The binder covers a largely helical patch on a bacterial antibiotic biosynthesis monooxygenase, where exposed nonpolar side chains lie among charged ones, with a loop on one side and a strand on the other. The binder is an 81-residue miniprotein. All structures and binding effects described here come from computation, not measurement.

Target sequence: MFVIAGTIAVDPSKRAQAVEPAAEMMRETRKEPGNLDYAFSLDMGEPGTIRVFEQWESQEALDLHFASPHMARFRETLGELGITGMNMQRYEIESVGPLF

Starting binder: QYEFNMPEFIKEAQEFLDRIKKALEKRKDLAGNEHYQAAAKNYEELKAALEKVKKTGKPDKRLAKNVAGASPQNPKWLAIQ

Predicted complex (target, then binder):
Amino acid sequence: MFVIAGTIAVDPSKRAQAVEPAAEMMRETRKEPGNLDYAFSLDMGEPGTIRVFEQWESQEALDLHFASPHMARFRETLGELGITGMNMQRYEIESVGPLF
Amino acid sequence: QYEFNMPEFIKEAQEFLDRIKKALEKRKDLAGNEHYQAAAKNYEELKAALEKVKKTGKPDKRLAKNVAGASPQNPKWLAIQ
Repeated sequence: MFVIAGTIAVDPSKRAQAVEPAAEMMRETRKEPGNLDYAFSLDMGEPGTIRVFEQWESQEALDLHFASPHMARFRETLGELGITGMNMQRYEIESVGPLF
Repeated sequence: QYEFNMPEFIKEAQEFLDRIKKALEKRKDLAGNEHYQAAAKNYEELKAALEKVKKTGKPDKRLAKNVAGASPQNPKWLAIQ
């Protein structure tokens, strides 16, 4: 099990156009076998930043996610909006539980 | 701007497709799942696109975007138009 988290750089003037494509991507990805969480969030303090958080059961689940039609559609949409910058990190997770 | 390198593109595209192929083979238990089936269909389409790239020497935008998505910290293929 692992987490992927990071940022997508976006022109602030095009941010609104990304909202529905991102929502579709989240809806479809959350249906995939082995996806545990998948979220795009607008950064409240950085208008050119979309925050990404993903949680996956296995590498195979992630690899099949990269082959999904909704991922391909999302990449085309980001390209059409000129959104090209990403900074993503992988976090290997030992345990997950409630904070308290 | 990124300089386009066809041999490097083909190599990275082949590596990406090989990872997808291995995942499909390892998860054949999901063959009845619609998301697995959609991924398998997309894999075959991208594989055909790579064969066309090899024959024509022309890059493929859809293939490039799929390969770039699998390497999110390396944007060099995202700029292919």

At the start, the binder's first helix lies along target Glu60, Asp63, Leu64, Phe66 and Ala67. Its second helix reaches target Lys31 and Pro69, and its third approaches target Arg75. Every swap is in the binder, and each variant is compared with the baseline, the best design up to that point.

## Variant 1

With Leu30Phe, Ala38Lys and Asn66Lys in place, predicted binding is about the same. The loop's new Phe30 adds target Leu64 to its contact with target Pro33, and Lys38 rests on target Pro69 as alanine did. Lys66 finds no stable partner. The binder shifts, gaining polar contacts while its Asn42 stops packing against target Ala67, so gains and losses may cancel. The starting design remains the baseline.

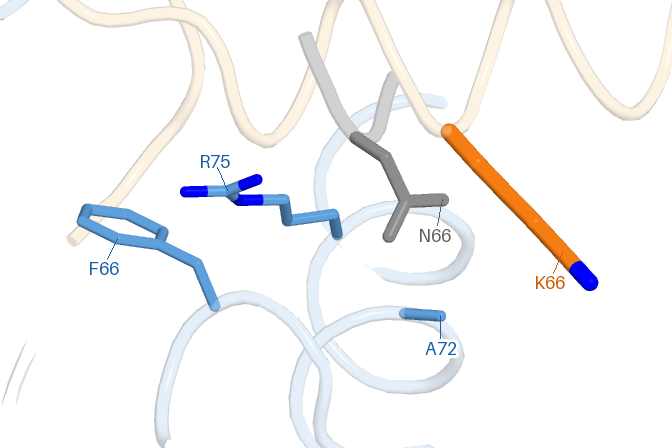
Binder swap Asn66Lys near target Phe66, Ala72 and Arg75, with the old side chain gray, the new one orange and target residues blue. Each close-up shows one of several predicted models, with close polar atoms joined by dashes; only those that persist from model to model count as bonds in the text.

## Variant 2

By the model's reckoning, His35Tyr makes a stronger binder. In the second helix, histidine packs only against target Lys31. Tyrosine keeps that contact, adds target Glu28, Glu32 and His70, and hydrogen-bonds to Glu28. Its longer aromatic side chain probably covers more of this groove while offering a polar tip to the acidic edge. This becomes the baseline.

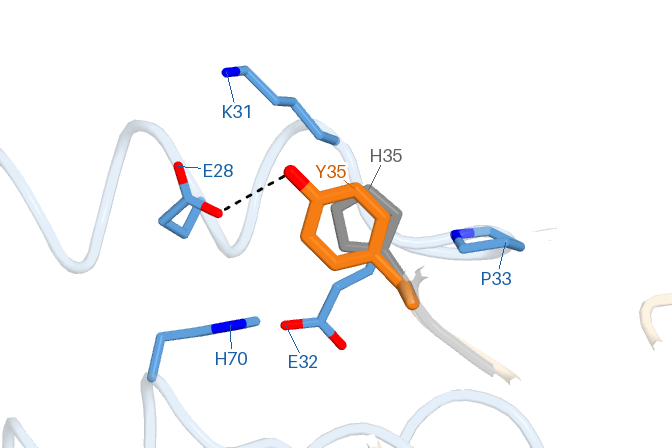
Binder swap His35Tyr among target Glu28, Lys31, Glu32 and His70.

## Variant 3

Put Tyr36Glu, Lys65Trp and Asn66Lys into the binder, and predicted affinity falls sharply. The original residues only graze target Leu64, Phe66, Arg75 and Glu76. The variant cannot be placed reliably on the target, so there are no new contacts to explain the loss or single out a swap. All three are dropped.

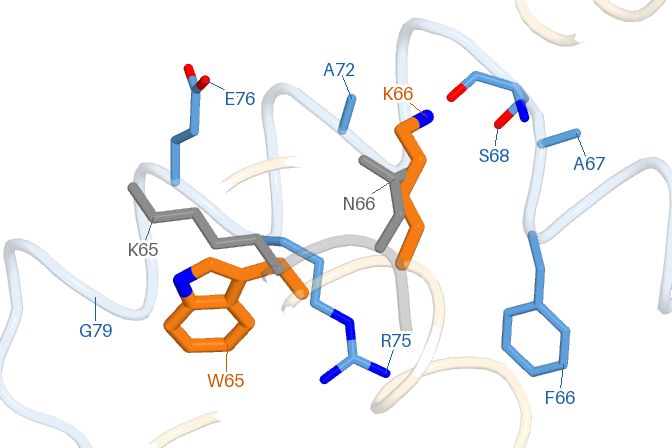
Binder swaps Asn66Lys and Lys65Trp near target Phe66, Ala72, Arg75 and Glu76.

## Variant 4

With Leu30Arg, Ala39Gly and Gln73Asn, the binder is expected to bind less well. Arg30 stays on target Pro33 and forms a salt bridge with target Glu57. However, Gly39 loses alanine's packing on target Ala67, and the shorter Asn73 keeps the hydrogen bond to target Met88's backbone but loses the one to target Asn87. Glycine may also loosen the second helix. The baseline stands.

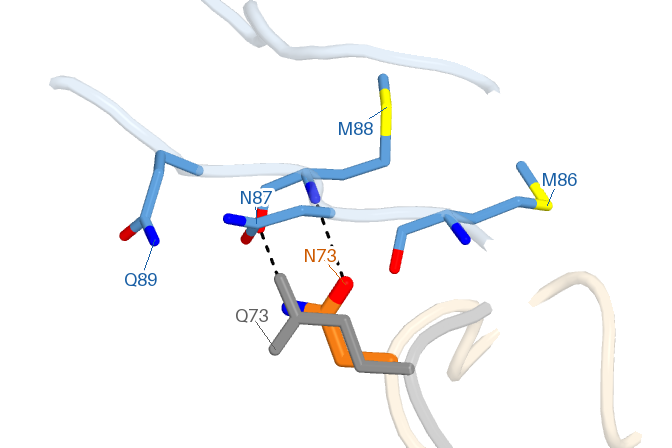
Binder swap Gln73Asn beside target Met86, Asn87 and Met88.

## Variant 5

The Tyr36Leu, Lys65Glu and Gln73Met variant is computed to be a weaker binder. Leu36 packs against target Pro33 and Leu64, improving on tyrosine's light touch, while Glu65 merely brushes target Arg75. Met73 lacks glutamine's amide and loses the hydrogen bonds to target Asn87 and Met88. Binder Ala39 also comes off target Ala67. The losses may outweigh the new packing, and nothing is carried forward.

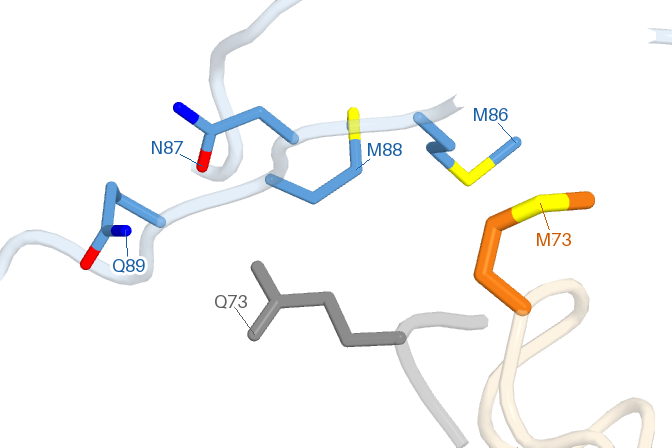
Binder swap Gln73Met beside target Met86, Asn87 and Met88.

## Variant 6

Introduce Tyr35Arg, Gly69Lys and Pro72Val, and modelled affinity drops steeply. Arg35 pairs with target Glu28, but leaves target His70 and brings positive charge close to target Lys31. Lys69 gains contacts with target Phe66, Met71 and Arg75, while Val72 loses most of proline's packing on target Met86. Losing the aromatic ring and crowding like charges are plausible costs, though neither is isolated. The baseline is unchanged.

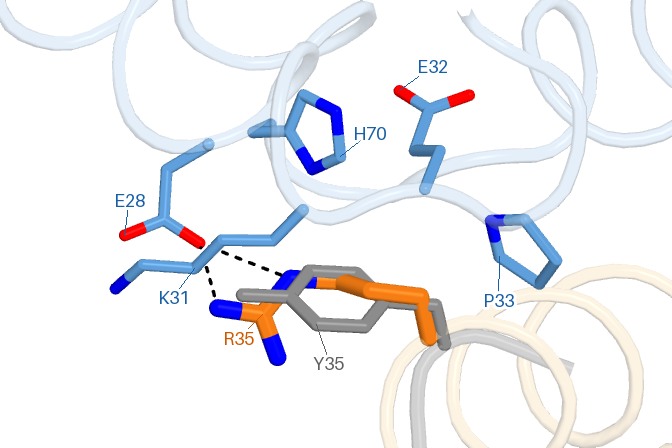
Binder swap Tyr35Arg among target Glu28, Lys31, Glu32 and His70.

## Variant 7

With Phe16Lys, Leu24Met and Asn66Gln, predicted binding hardly changes. In the first helix, Lys16 gives up the packing on target Phe66, and Met24 only skims target Leu64, where leucine sat firmly. Gln66 reaches further than asparagine and hydrogen-bonds to the backbone of target Phe66 and Ser68, perhaps compensating. The swaps are not kept.

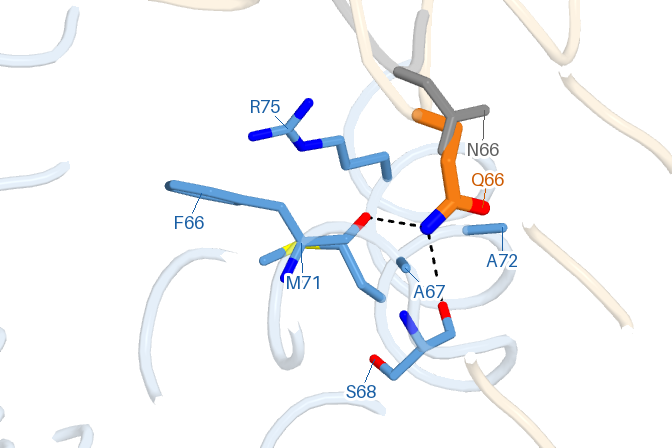
Binder swap Asn66Gln near target Phe66, Ser68 and Arg75.

## Variant 8

The model rates the Ile20Val, Ala39Val and Val67Ala variant a stronger binder. Val20 keeps isoleucine's contact with target Ala67, and binder position 67 has no steady contact before or after. Val39 extends alanine's packing from target Ala67 to Leu64 and Ser68. Fuller coverage of this mostly nonpolar surface is a likely contributor, although the swaps are not separated.

Binder Arg27 also settles against target Leu64, and binder Tyr35 moves its hydrogen bond from target Glu28 to Glu32. All three swaps enter the baseline.

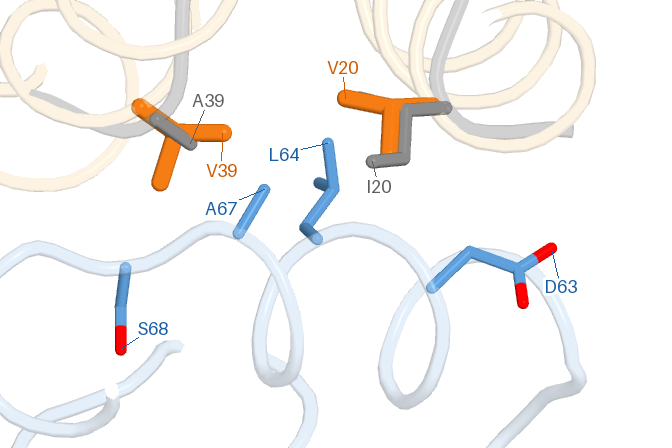
Binder swaps Ala39Val and Ile20Val against target Leu64, Ala67 and Ser68.

## Variant 9

When Phe16Tyr, Pro72Tyr and Gln73Met go in, predicted affinity falls. Tyr16 trades packing on target Phe66 and Ala67 for a hydrogen bond to Phe66's backbone. Tyr72 reaches target Ile4, Phe66 and Met88 in place of proline's contact with target Met86, and Met73 loses glutamine's faint contact with that strand. Lost first-helix packing or a floppier loop without proline could be responsible. The baseline stays.

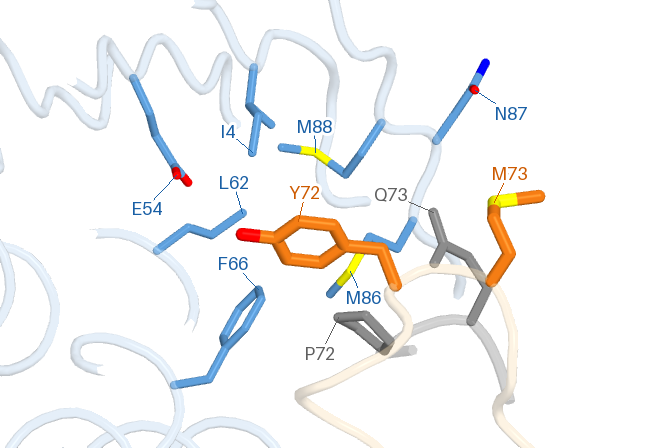
Binder swaps Pro72Tyr and Gln73Met near target Ile4, Phe66, Met86 and Met88.

## Variant 10

With Leu30Met, Tyr35Leu and Ala38Ile, the binder is predicted to bind worse. Met30 and Ile38 keep their predecessors' contacts with target Pro33 and Pro69, respectively. Leu35 packs on target Lys31, Glu32 and His70, but loses tyrosine's reach to target Pro33 and Leu64 and its hydrogen bonds. That is the most evident cost, suggesting that nonpolar character alone is insufficient here. None is retained.

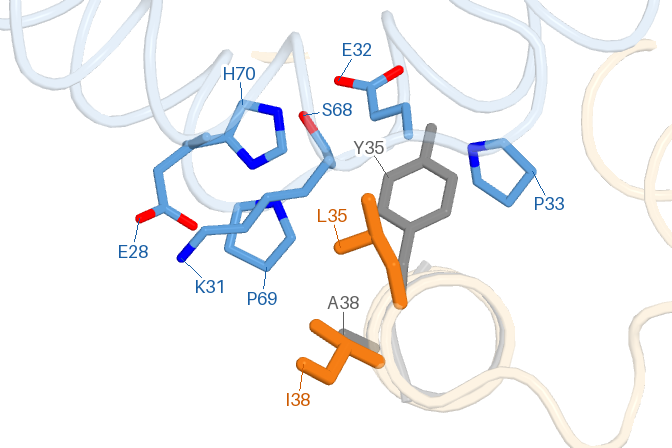
Binder swaps Tyr35Leu and Ala38Ile near target Glu32, Pro69 and His70.

## Variant 11

By the model's estimate, the Gln73Ala variant binds as well as the baseline. This loop glutamine now only grazes target Met86, Asn87 and Met88, and alanine makes no lasting contact. The side chain therefore seems dispensable in this design, which cautions against blaming position 73 for the earlier losses. Gln73 stays.

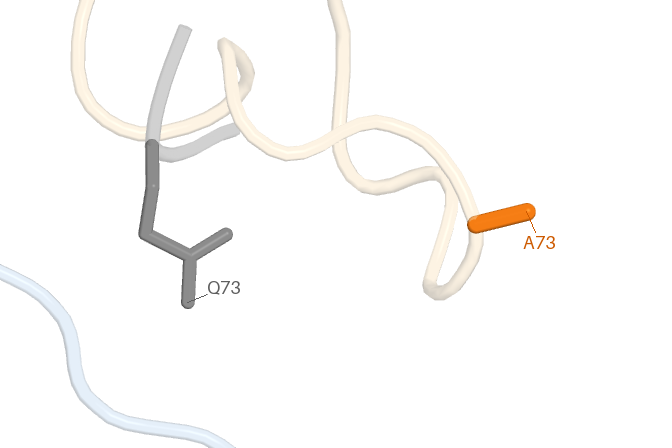
Binder swap Gln73Ala, with the old binder laid onto the new pose and no target residue close enough to draw.

## Variant 12

Make the swap Tyr35Thr, and computed affinity declines. Tyrosine spans target Glu32, Pro33, Leu64 and His70, hydrogen-bonding to Glu32 and the backbone of target Leu64 and His65. Threonine only packs on Glu32, and binder Arg27 leaves Leu64 too. A hydroxyl on so short a side chain apparently cannot replace the ring's reach. Tyr35 is kept.

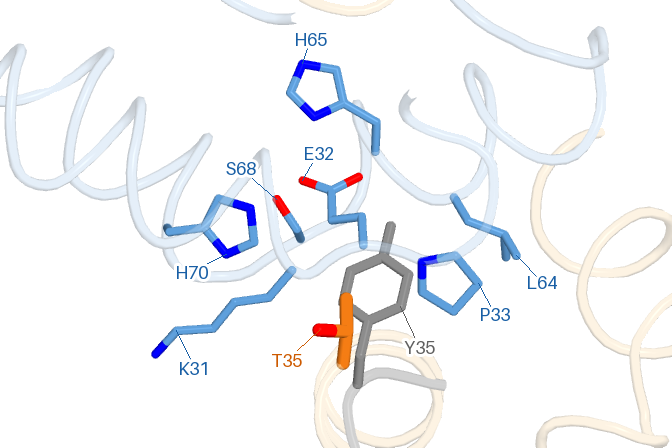
Binder swap Tyr35Thr near target Glu32, Pro33, Leu64 and His70.

## Variant 13

With Asn66Tyr in place, expected binding is about level. Asparagine, in the third helix, lightly touches target Phe66, Ala67 and Arg75, whereas tyrosine packs on target Ala67 and Ala72. The contacts do not explain why this extra packing brings no gain. The baseline keeps Asn66.

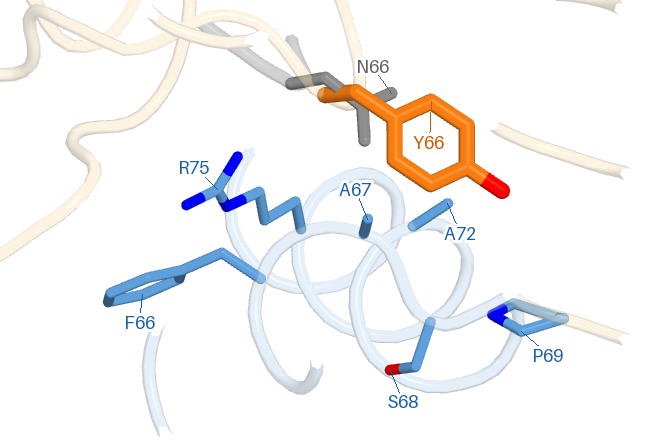
Binder swap Asn66Tyr near target Phe66, Ala67, Ala72 and Arg75.

## Variant 14

The Tyr35Phe, Ala38Gly and Asn66Ala variant is modelled as an equally good binder. Phe35 loses tyrosine's hydrogen bonds but still packs on target Glu32, Pro33, Leu64 and His70, and adds target Ser68. Gly38 retreats from target Pro69, and Ala66 just brushes target Arg75. The ring seems to matter more than the hydroxyl, though a new salt bridge from binder Arg19 to target Asp63 could mask a cost. The baseline stands.

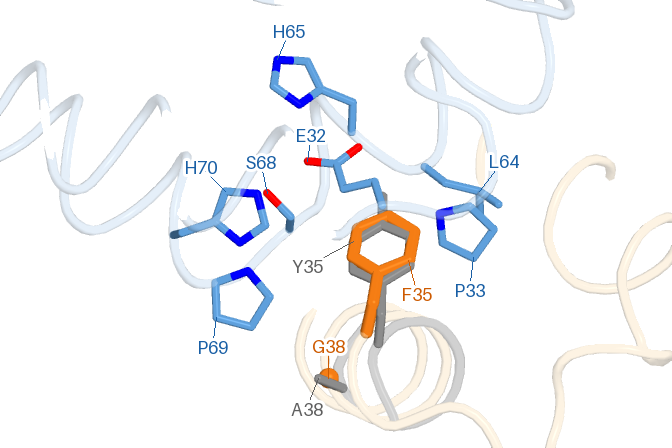
Binder swaps Tyr35Phe and Ala38Gly near target Glu32, Leu64, Pro69 and His70.

## Variant 15

Put Asn33Trp into the binder, and predicted affinity goes down. Tryptophan packs against target Pro33, which the loop asparagine only skims, and binder Arg19 again pairs with target Asp63. These gains leave the decline unexplained; the loop may simply accommodate a small polar residue better. Asn33 remains.

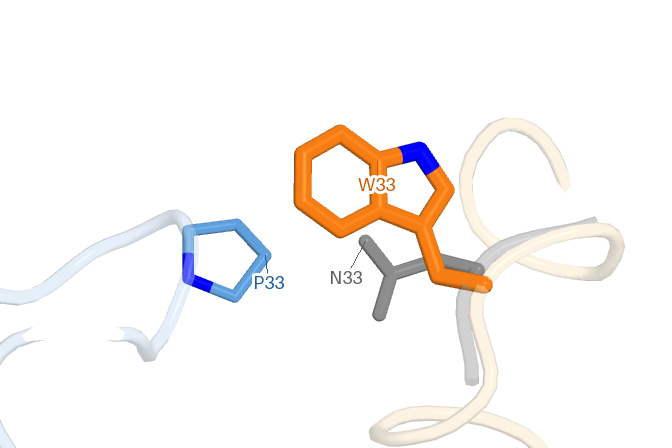
Binder swap Asn33Trp beside target Pro33.

## Variant 16

With Leu30Arg alone, the binder is expected to bind more weakly. Leucine rests on target Pro33, while arginine scarcely reaches it. Binder Arg27 leaves target Leu64, although binder Tyr36 gains packing and the salt bridge from binder Arg19 forms. Arginine also accompanies a loss in variant 4, where it does pack, so this site may prefer an uncharged side chain. Leu30 stays.

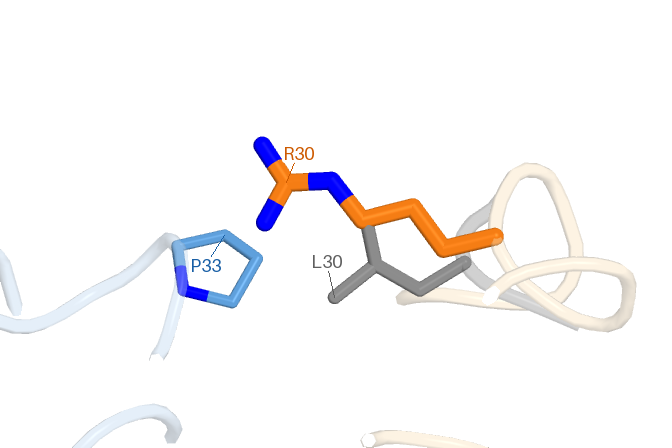
Binder swap Leu30Arg beside target Pro33.

## Variant 17

The model judges the Arg19Val, Lys26Pro and Asn33Arg variant a far weaker binder. Val19 packs on target Asp63, which arginine only grazes, and Arg33 touches target Pro33 as lightly as asparagine. Pro26 loses lysine's packing and salt bridge with target Glu60. Proline also lacks the backbone hydrogen a helix needs, and distortion could explain why binder Arg27 and Leu30 lose their contacts too. The baseline is retained.

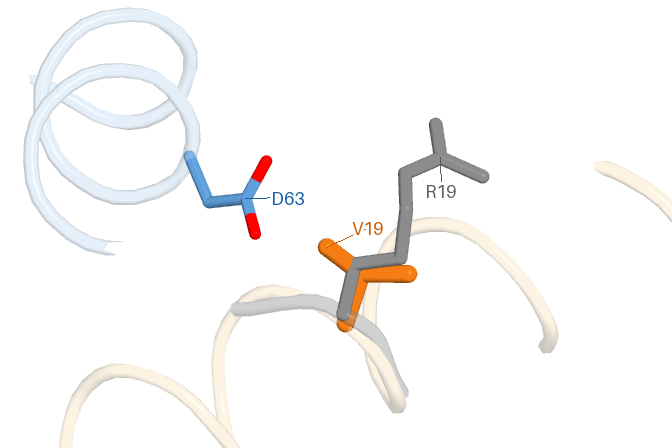
Binder swap Arg19Val beside target Asp63.

## Variant 18

When Met6Leu, Lys65Ala and Ser71Phe go in, predicted affinity rises. Binder positions 6 and 71 make no steady target contact before or after. Lys65 has a backbone hydrogen bond to target Arg75, whereas Ala65 packs on target Ala72. Binder Asn66 joins it there, and binder Pro72 packs on target Met88. A smaller, uncharged residue may let the third helix sit closer, but the other swaps could help through the binder's fold. All three are carried forward.

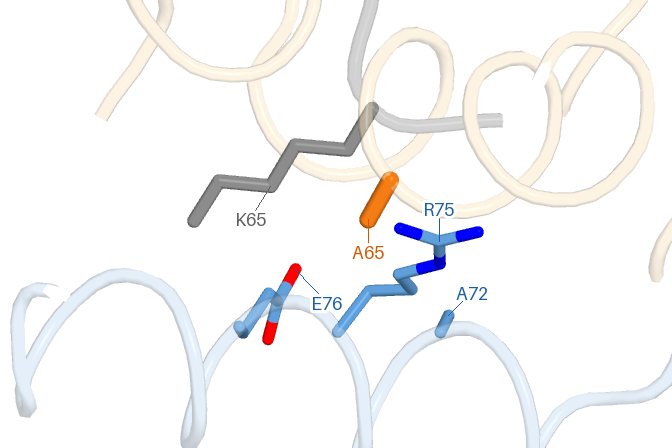
Binder swap Lys65Ala near target Ala72, Arg75 and Glu76.

## The resulting design

Variant 18 is the best design overall. It combines Met6Leu, Ile20Val, His35Tyr, Ala39Val, Lys65Ala, Val67Ala and Ser71Phe, and is predicted to bind far better than the start, with a confidently modelled interface.

Final binder: QYEFNLPEFIKEAQEFLDRVKKALEKRKDLAGNEYYQAVAKNYEELKAALEKVKKTGKPDKRLAANAAGAFPQNPKWLAIQ

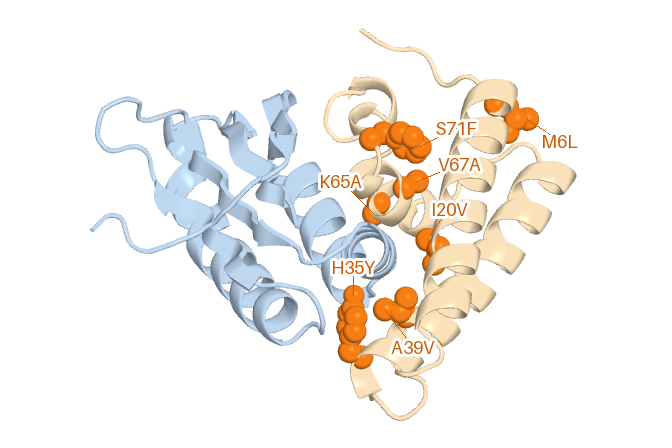
The final complex, with the target pale blue, the binder pale orange and side chains that differ from the start as orange spheres.

## What the target wants

The predictions most clearly favor an aromatic ring at binder position 35, in the groove formed by target Glu32, Pro33, Leu64 and His70. Tyrosine has the best support, and phenylalanine appears tolerated. They also favor nonpolar cover over target Leu64, Phe66 and Ala67, supplied by binder Phe16, Val20, Ala23, Leu24 and Val39, with binder Leu30 on target Pro33.

At the edges, the favored design pairs binder Lys26 and Arg19 with target Glu60 and Asp63, though the latter salt bridge also appears in weaker variants. It places a small binder Ala65 against target Ala72 and keeps binder Pro72 on target Met88. Evidence for these choices comes from combined swaps. Binder positions 66 and 73 look more permissive.

The predictions argue against threonine at binder position 35, arginine at 30 and tryptophan at 33. Less directly, they discourage leucine or arginine at 35, glycine at 39 and proline at 26. Added bulk or an extra salt bridge at the rim does not reliably improve predicted binding, so preserve the aromatic anchor and the nonpolar packing beside it first.